Reading the interface of a minibinder for a DUF306 domain

The starting design is a 65-residue helical minibinder that rests its first and third helices against a DUF306 domain-containing protein from Rhodobacterales. Structures and binding effects alike are computed, not measured, and may be mistaken.

Target: MLRAIALVPLLALLQCDKDETVAAYGAGGKIWRLQEIDRQPFQASATLSFSEEGRIAGEGPCNSYSGVQAAPYPWFEVKNLSATHMACPDLEAEGSYFAALMAMTQSEVSGDVLILRNEDGHEMVFTAAE

Starting design: MSEEFRERFRKMFLRIRNYSPEEIDEVAEKVKNDPEYRDLLAQVRGMRNTRARIDKYHRLYKKKR

Predicted complex (target, then binder):
């Protein structure tokens, strides 16, 4: 019987401090290396990790960064992205990476593959590094 | 998108996360006469990557050991 009324929203408010993010569903405890944006190989280096409950961190092509990601899996939303201010040859790629990451609204994780996407058809593919 | 919809979507997504295509077809049959759940299942299925696509990425970007 799949007609159950969604009474869970009130109880979910009582549980808002639980880690319900993609980190709890397989993404936590790993360093994710970006492989593709929109089905094209990413030409620089970028990593993503789920550093603490509701937070992300990583290394962009030029700068270290961190932010908030508290949306429950399979949803995804980066807020308050903050990065150091080093210049390097890959700064344009870094801008593309941050823009793409800030635009993602959905996540899917299976084993060592993490895919982020949005409703506009954009996507990012990460794989786990050691 | 409302928080209620996102939570209903999340519950269905998590329920069928590891289902085979045959198991998903069984759910689809059970909800075929409930338009709200039928439409919800269709949206959840549309979001998921297929197993073949995930397997492709595993092969292309195999983790080094």
């Amino acid at each position: 019987m799949l007609r159950a009324i969604a009474l869970v929203p009130l109880l979910a408010l009582l549980q808002c401090d639980k880690d319900e993010t993609v980190a709890a569903y397989g993404a936590g405890g790993k360093i994710w290396r970006l492989q593709e944006i929109d089905r094209q190989p990413f030409q620089a280096s970028a990593t993503l990790s789920f550093s603490e409950e509701g937070r992300i961190a990583g290394e962009g092509p030029c700068n270290s960064y961190s932010g908030v990601q508290a949306a429950p899996y399979p949803w995804f939303e980066v807020k308050n992205l903050s990065a150091t201010h080093m210049a390097c040859p890959d700064l344009e790629a870094e801008g593309s990476y941050f823009a793409a990451l800030m635009a993602m609204t959905q996540s899917e994780v299976s084993g060592d593959v993490l895919i982020l996407r949005n409703e506009d058809g954009h996507e990012m593919v990460f794989t786990a590094a050691e | 998108m409302s928080e209620e919809f996102r939570e209903r979507f999340r519950k269905m997504f998590l329920r069928i996360r590891n289902y085979s295509p045959e198991e998903i077809d069984e759910v689809a049959e059970k909800v075929k006469n409930d338009p709200e759940y039928r439409d919800l299942l269709a949206q959840v299925r549309g979001m998921r990557n297929t197993r073949a696509r995930i397997d492709k990425y595993h092969r292309l970007y195999k983790k080094k050991r």

The binder's first helix lies along the target's Pro72 to Trp75 loop and reaches Glu20 and Tyr25. Its third helix crosses target strands bearing Glu36, Glu108, Val113, Ile115 and Glu123. Each step mutates the incumbent, the best design so far, and is compared with it.

What happens with lysine in place of Arg53, a third-helix residue that pairs with the target's Glu123 near its Arg39 and Arg117? The score is about level, so the incumbent stays. Lysine keeps the salt bridge, suggesting that either positive side chain serves.

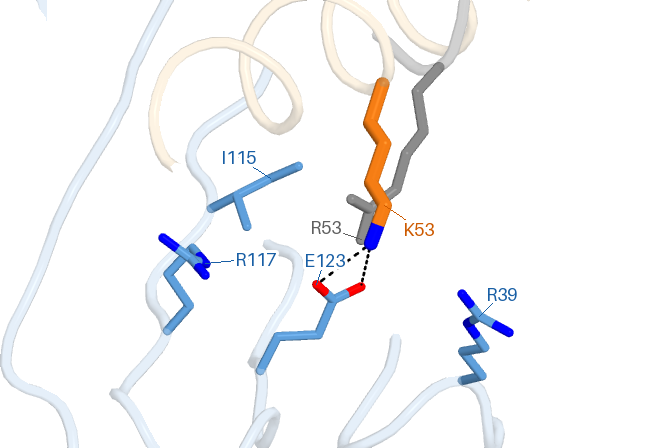
Lysine in place of Arg53 near target Arg39, Arg117 and Glu123, with the old side chain gray, the new orange and target residues blue. These views use one predicted model apiece and draw its polar contacts as dashes; only those that persist from model to model count as bonds in the text.

What about valine in place of Arg65, the binder's terminal residue, which forms a salt bridge with the target's Glu130? The mutation is predicted to be tolerated, without gain. Valine makes no lasting contact, so this pairing of chain ends probably contributes little.

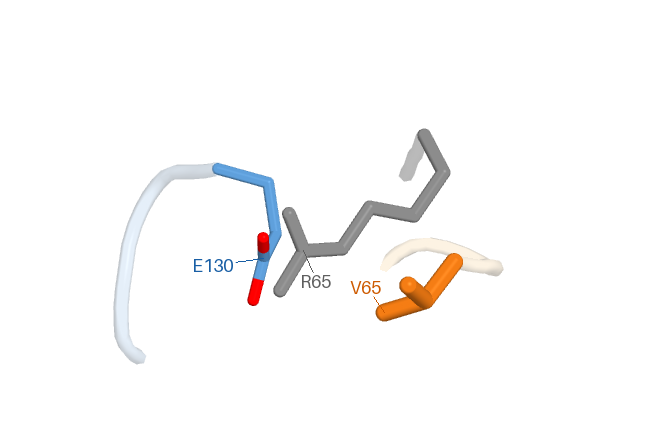
Valine in place of Arg65, with target Glu130.

How do lysine in place of Arg10 and leucine in place of Tyr61 fare together? Arg10, in the first helix, pairs with the target's Glu20, hydrogen-bonds to Tyr25 and the Tyr73 backbone, and lies against Pro72 and Pro74. Tyr61, in the third, touches the target's Gln35 and Thr127 and hydrogen-bonds to Glu36. The pair scores below the incumbent. Its placement is uncertain, and either mutation could be responsible.

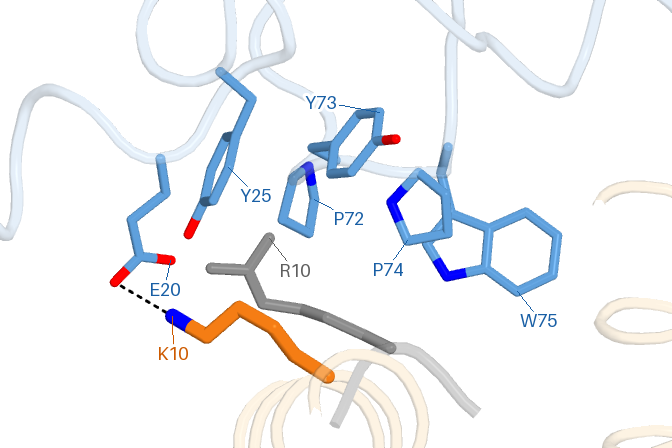
Lysine in place of Arg10, with target Glu20, Tyr25 and Pro72 to Trp75.

What does glutamate in place of Arg10 do alone, at the position facing the target's Glu20? It underperforms in silico. No reliable pose emerges, but exchanging a salt bridge for neighbouring negative charges is a plausible cause.

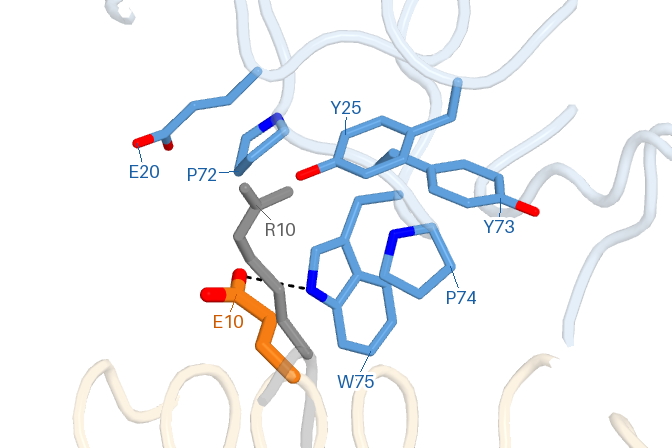
Glutamate in place of Arg10, with target Glu20, Tyr25 and Tyr73.

Suppose lysine in place of Arg10, the partner of target Glu20, comes with leucine in place of Tyr37, a binder loop residue with no regular target contact? The modelled interaction gets much weaker, and the docking is doubtful. Lysine keeps the charge but lacks arginine's flat, many-donor guanidinium group, which may matter; the Tyr37 mutation could also disturb the fold.

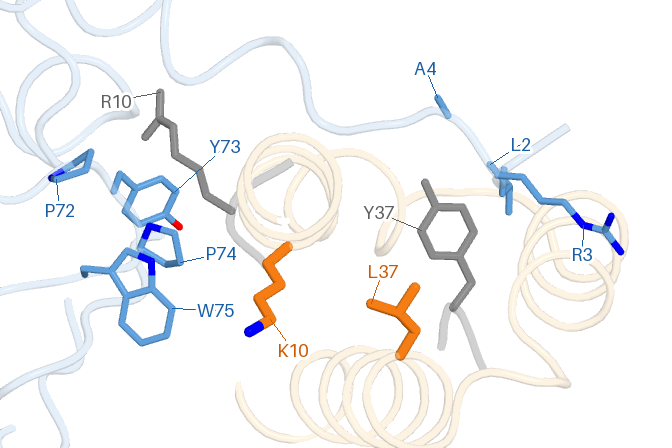
Lysine in place of Arg10 and leucine in place of Tyr37, with target Leu2 to Ala4 and Pro72 to Trp75.

What follows from glutamine in place of Glu7 and valine in place of Arg51? Glu7, in the first helix, has no stable target contact, while Arg51, in the third, grazes the target's Ser110. The score hardly moves, and neither mutation is kept. Gln7 stays clear and Val51 only brushes the target's Glu108, as fits peripheral positions.

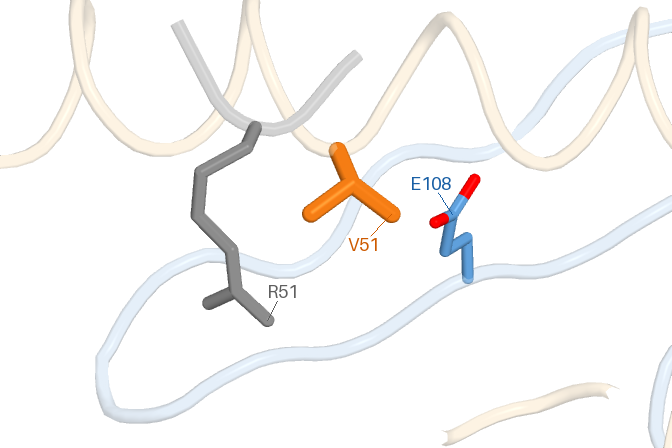
Valine in place of Arg51, with target Glu108.

How about aspartate in place of that same Glu7, with leucine in place of Phe13, whose ring rests on the target's Tyr73 and Pro74? This is predicted to be very damaging, and no trustworthy pose results. Losing aromatic packing is a reasonable suspect, though aspartate also suits helices poorly.

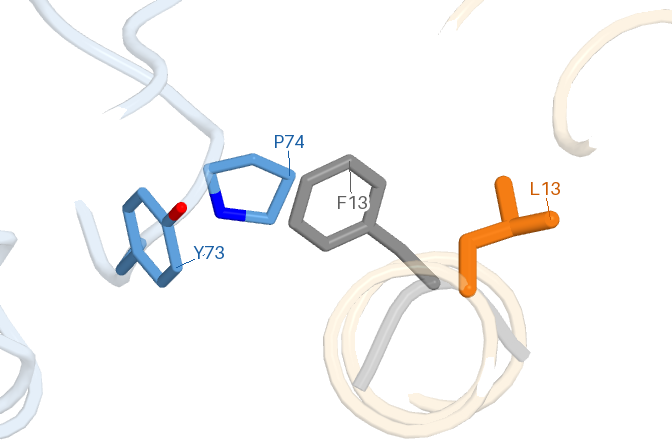
Leucine in place of Phe13, with target Tyr73 and Pro74.

What is the effect of tyrosine in place of Lys64, which ends the third helix and scarcely reaches the target's Glu130? It scores far below the incumbent. The model cannot place the binder with assurance, and the slight original contact does not explain the drop.

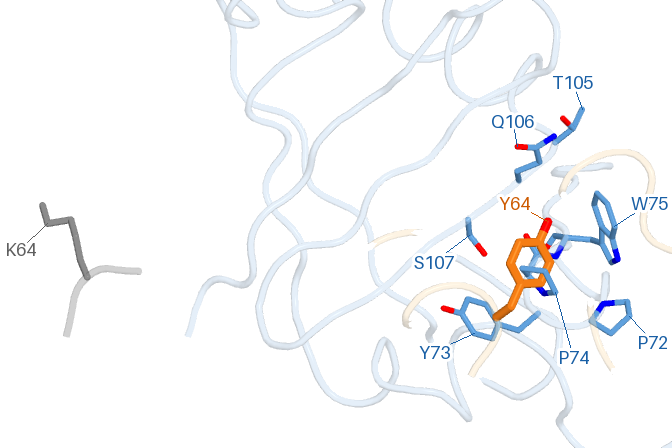
Tyrosine in place of Lys64, with target Pro72 to Trp75 and Thr105 to Ser107.

Next, what of tyrosine in place of Arg10 and arginine in place of His58? Arg10 links the target's Glu20, Tyr25 and Tyr73; His58, in the third helix, hydrogen-bonds to the target's Ser110 backbone and touches Gly111 to Val113. The variant greatly underperforms in silico, with no dependable pose. Both helices have a contact residue altered, so the blame cannot be divided.

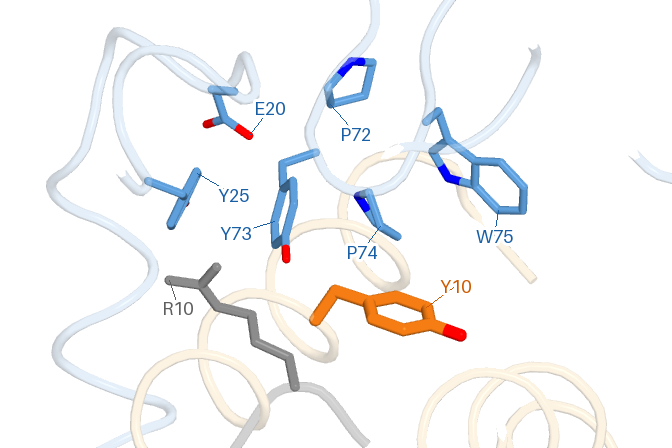
Tyrosine in place of Arg10, with target Glu20, Tyr25 and Tyr73.

How does isoleucine in place of Arg10 fare amid the target's Glu20, Tyr25 and loop prolines? The modelled interaction weakens sharply, and the pose is unresolved. A short, branched hydrocarbon offers neither charge nor side-chain hydrogen bonds, which this site appears to need.

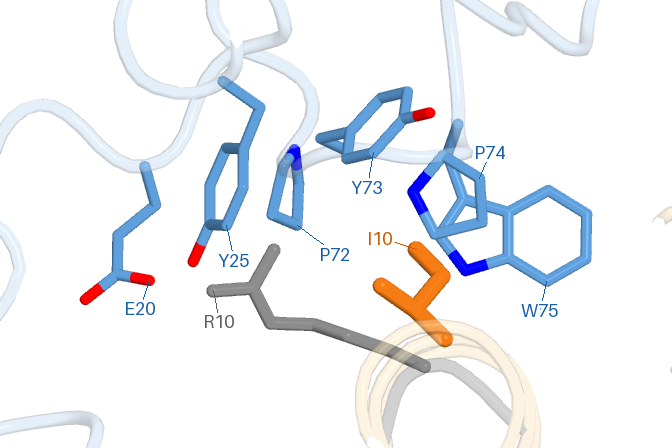
Isoleucine in place of Arg10, with target Glu20, Tyr25, Pro72 and Pro74.

What if glutamate in place of Arg10, opposite target Glu20, is joined by glutamate in place of Ile54, a third-helix residue leaning on target Ser110? The pair scores far below the incumbent, a larger fall than with Glu10 alone. That hints that position 54 prefers a nonpolar side chain, though neither variant has a credible pose.

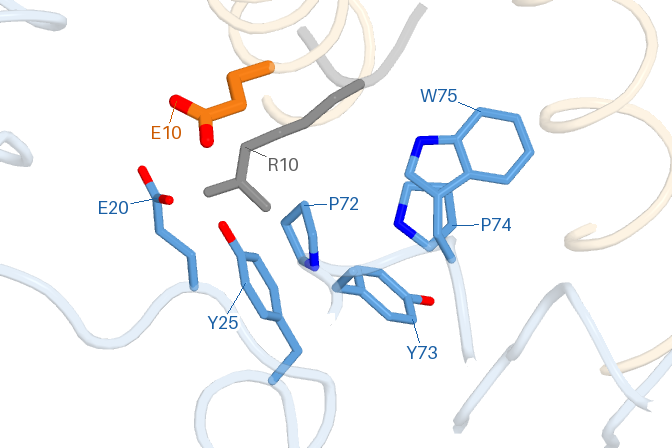
Glutamate in place of Arg10, with target Glu20, Tyr25 and Pro72 to Trp75.

What comes of lysine in place of Arg6 and tryptophan in place of Tyr61? Arg6, in the first helix, lies against the target's Trp75 and hydrogen-bonds to it through the backbone; Tyr61 meets the target's Gln35, Glu36 and Thr127. The pair outperforms the incumbent in silico and replaces it. Lys6 preserves the Trp75 contacts, while Trp61 finds no consistent partner. The binder shifts: its Arg53 gains a salt bridge with target Glu36 and is no longer close to target Arg117, and its Met47 leaves target Pro74. Better charge pairing may explain the gain, but neither mutation can be credited alone.

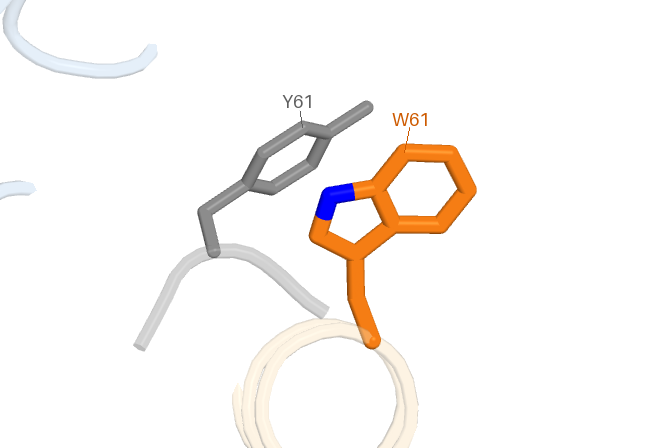
Tryptophan in place of Tyr61, with no target residue near enough to draw.

On this background, what do glutamine in place of Arg17 and isoleucine in place of Arg48 do? Arg17, in the loop after the first helix, touches and hydrogen-bonds to the target's Tyr25 and Tyr73; Arg48, in the third helix, pairs with its Glu108. The modelled interaction gets weaker. Gln17 only skims Tyr73, Ile48 loses contact, and the binder's Arg53 parts from target Glu36. Any of these lost polar links could contribute.

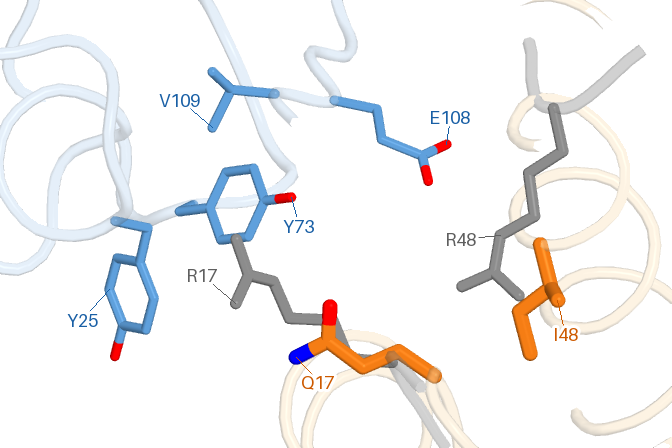
Glutamine in place of Arg17 and isoleucine in place of Arg48, with target Tyr25, Tyr73 and Glu108.

What about leucine in place of Lys62, a third-helix residue that does not regularly touch the target? The variant scores below the incumbent. Leucine makes no contact either, but the pose moves, separating binder Arg17 from target Tyr25 and binder Arg53 from target Glu36. The effect seems indirect.

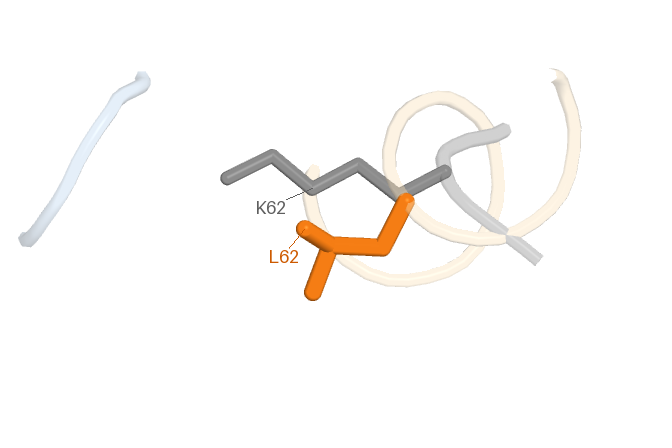
Leucine in place of Lys62, with no target residue near enough to draw.

How does the design respond to serine in place of Lys6, which lies on target Trp75, with methionine in place of Arg10, which pairs with target Glu20? The combination is predicted to be severely damaging, and the binder's position is uncertain. Methionine is long but uncharged and serine offers little packing surface, so both may cost something.

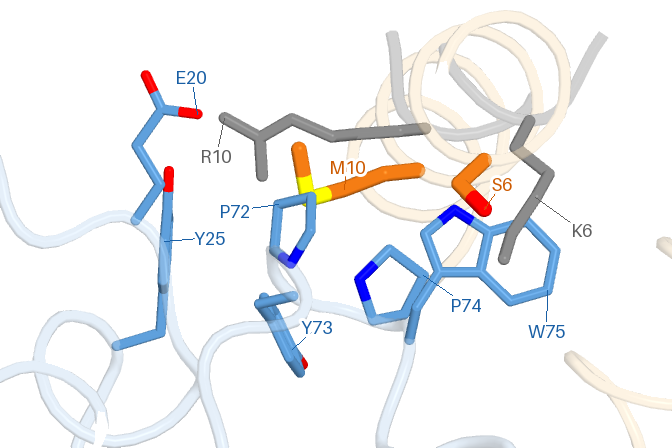
Methionine in place of Arg10 and serine in place of Lys6, with target Glu20, Tyr25 and Trp75.

What does proline in place of Thr50 do in the third helix, where threonine now touches the target's Ile115 and hydrogen-bonds to its Glu123? It underperforms in silico. Proline holds neither contact; it lacks the hydroxyl and may also distort the helix.

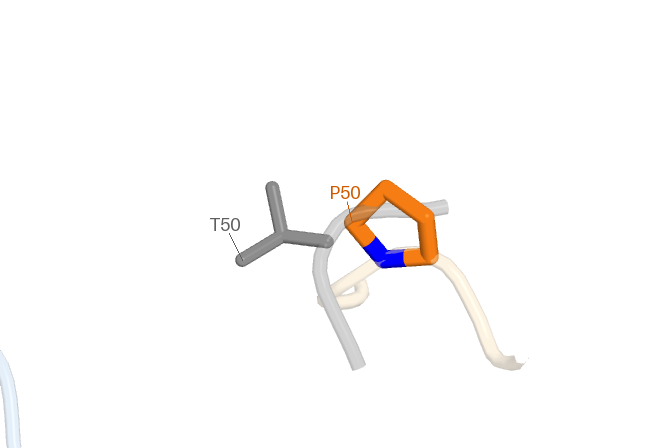
Proline in place of Thr50, with no target residue near enough to draw.

And proline in place of Arg17, the loop residue reaching the target's Tyr25 and Tyr73? The mutation is predicted to be damaging. Proline engages neither ring. As with glutamine, lost reach may be the cause, and proline also constrains the backbone.

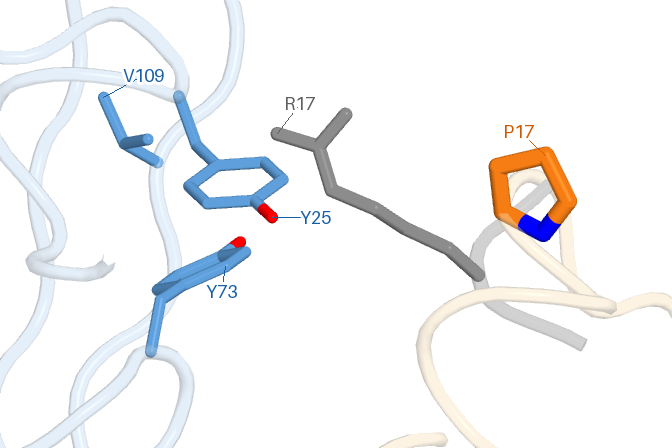
Proline in place of Arg17, with target Tyr25, Tyr73 and Val109.

What results from alanine in place of Arg10 and isoleucine in place of Arg17, the arginines that together meet the target's Glu20, Tyr25 and Tyr73? The modelled interaction is far weaker, with no convincing pose. Stripping the polar groups from this patch is a likely reason, although the two effects cannot be separated.

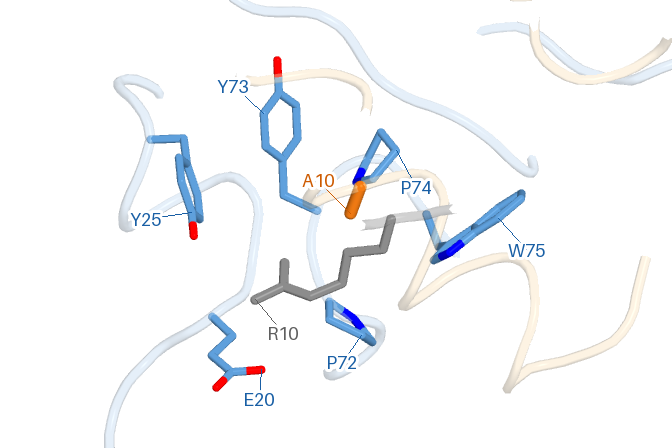
Alanine in place of Arg10, with target Glu20, Tyr25 and Tyr73.

What happens with histidine in place of Met47, a third-helix residue now lying against the target's Ser107, Glu108, Ile115 and Arg117? It scores far above the incumbent and takes over. Histidine sits against target Glu108 and hydrogen-bonds to it, which methionine's side chain cannot do. Binder Arg10 adds hydrogen bonds to the target's Tyr25 and Glu20 backbone, although binder Arg17 lets go of Tyr25. Giving the carboxylate a polar partner probably helps seat both helices.

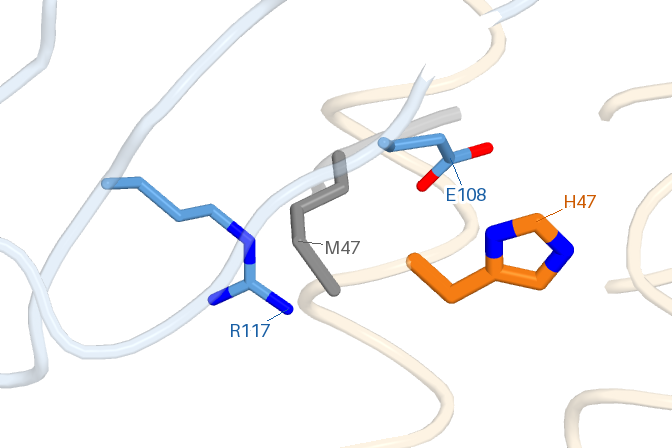
Histidine in place of Met47, with target Glu108 and Arg117.

The best design overall carries Lys6, His47 and Trp61. It scores far above the start, and its interface is predicted with confidence.

Final design: MSEEFKERFRKMFLRIRNYSPEEIDEVAEKVKNDPEYRDLLAQVRGHRNTRARIDKYHRLWKKKR

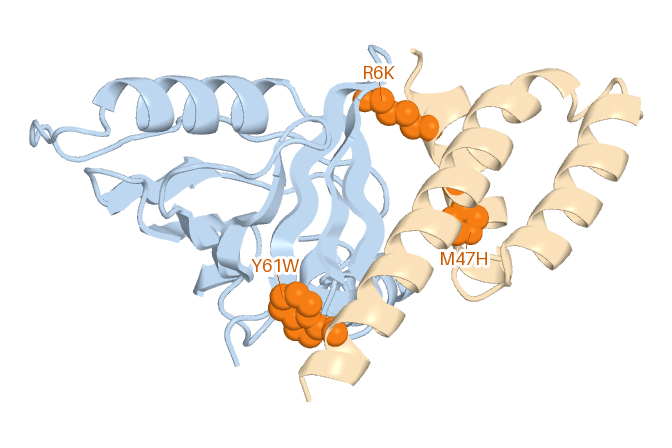
The final complex, with the target pale blue, the binder pale orange and side chains that differ from the start as orange spheres.

The predictions favor a binder that holds two patches. On the first helix they favor arginine at position 10, facing the target's Glu20, Tyr25 and Tyr73 backbone; every variant lacking it scores lower. Beside it, Phe9 and Phe13 cover the target's Tyr73 to Trp75 loop, and a long side chain at position 6 lies on Trp75.

On the third helix they favor histidine at 47 for the target's Glu108, a small hydrogen-bonding residue at 50, and a positive charge at 53 near its Glu36 and Glu123. The binder's Ile54, Tyr57 and His58 cover the surface around target Val113, while Trp61, whose separate value is unknown, ends up on target Thr127. Binder positions 51 and 65 appear forgiving. The predictions argue against proline at 17 or 50, probably against an acid at 54, and against assuming that residues with little contact, such as Lys62 and Lys64, are free to change.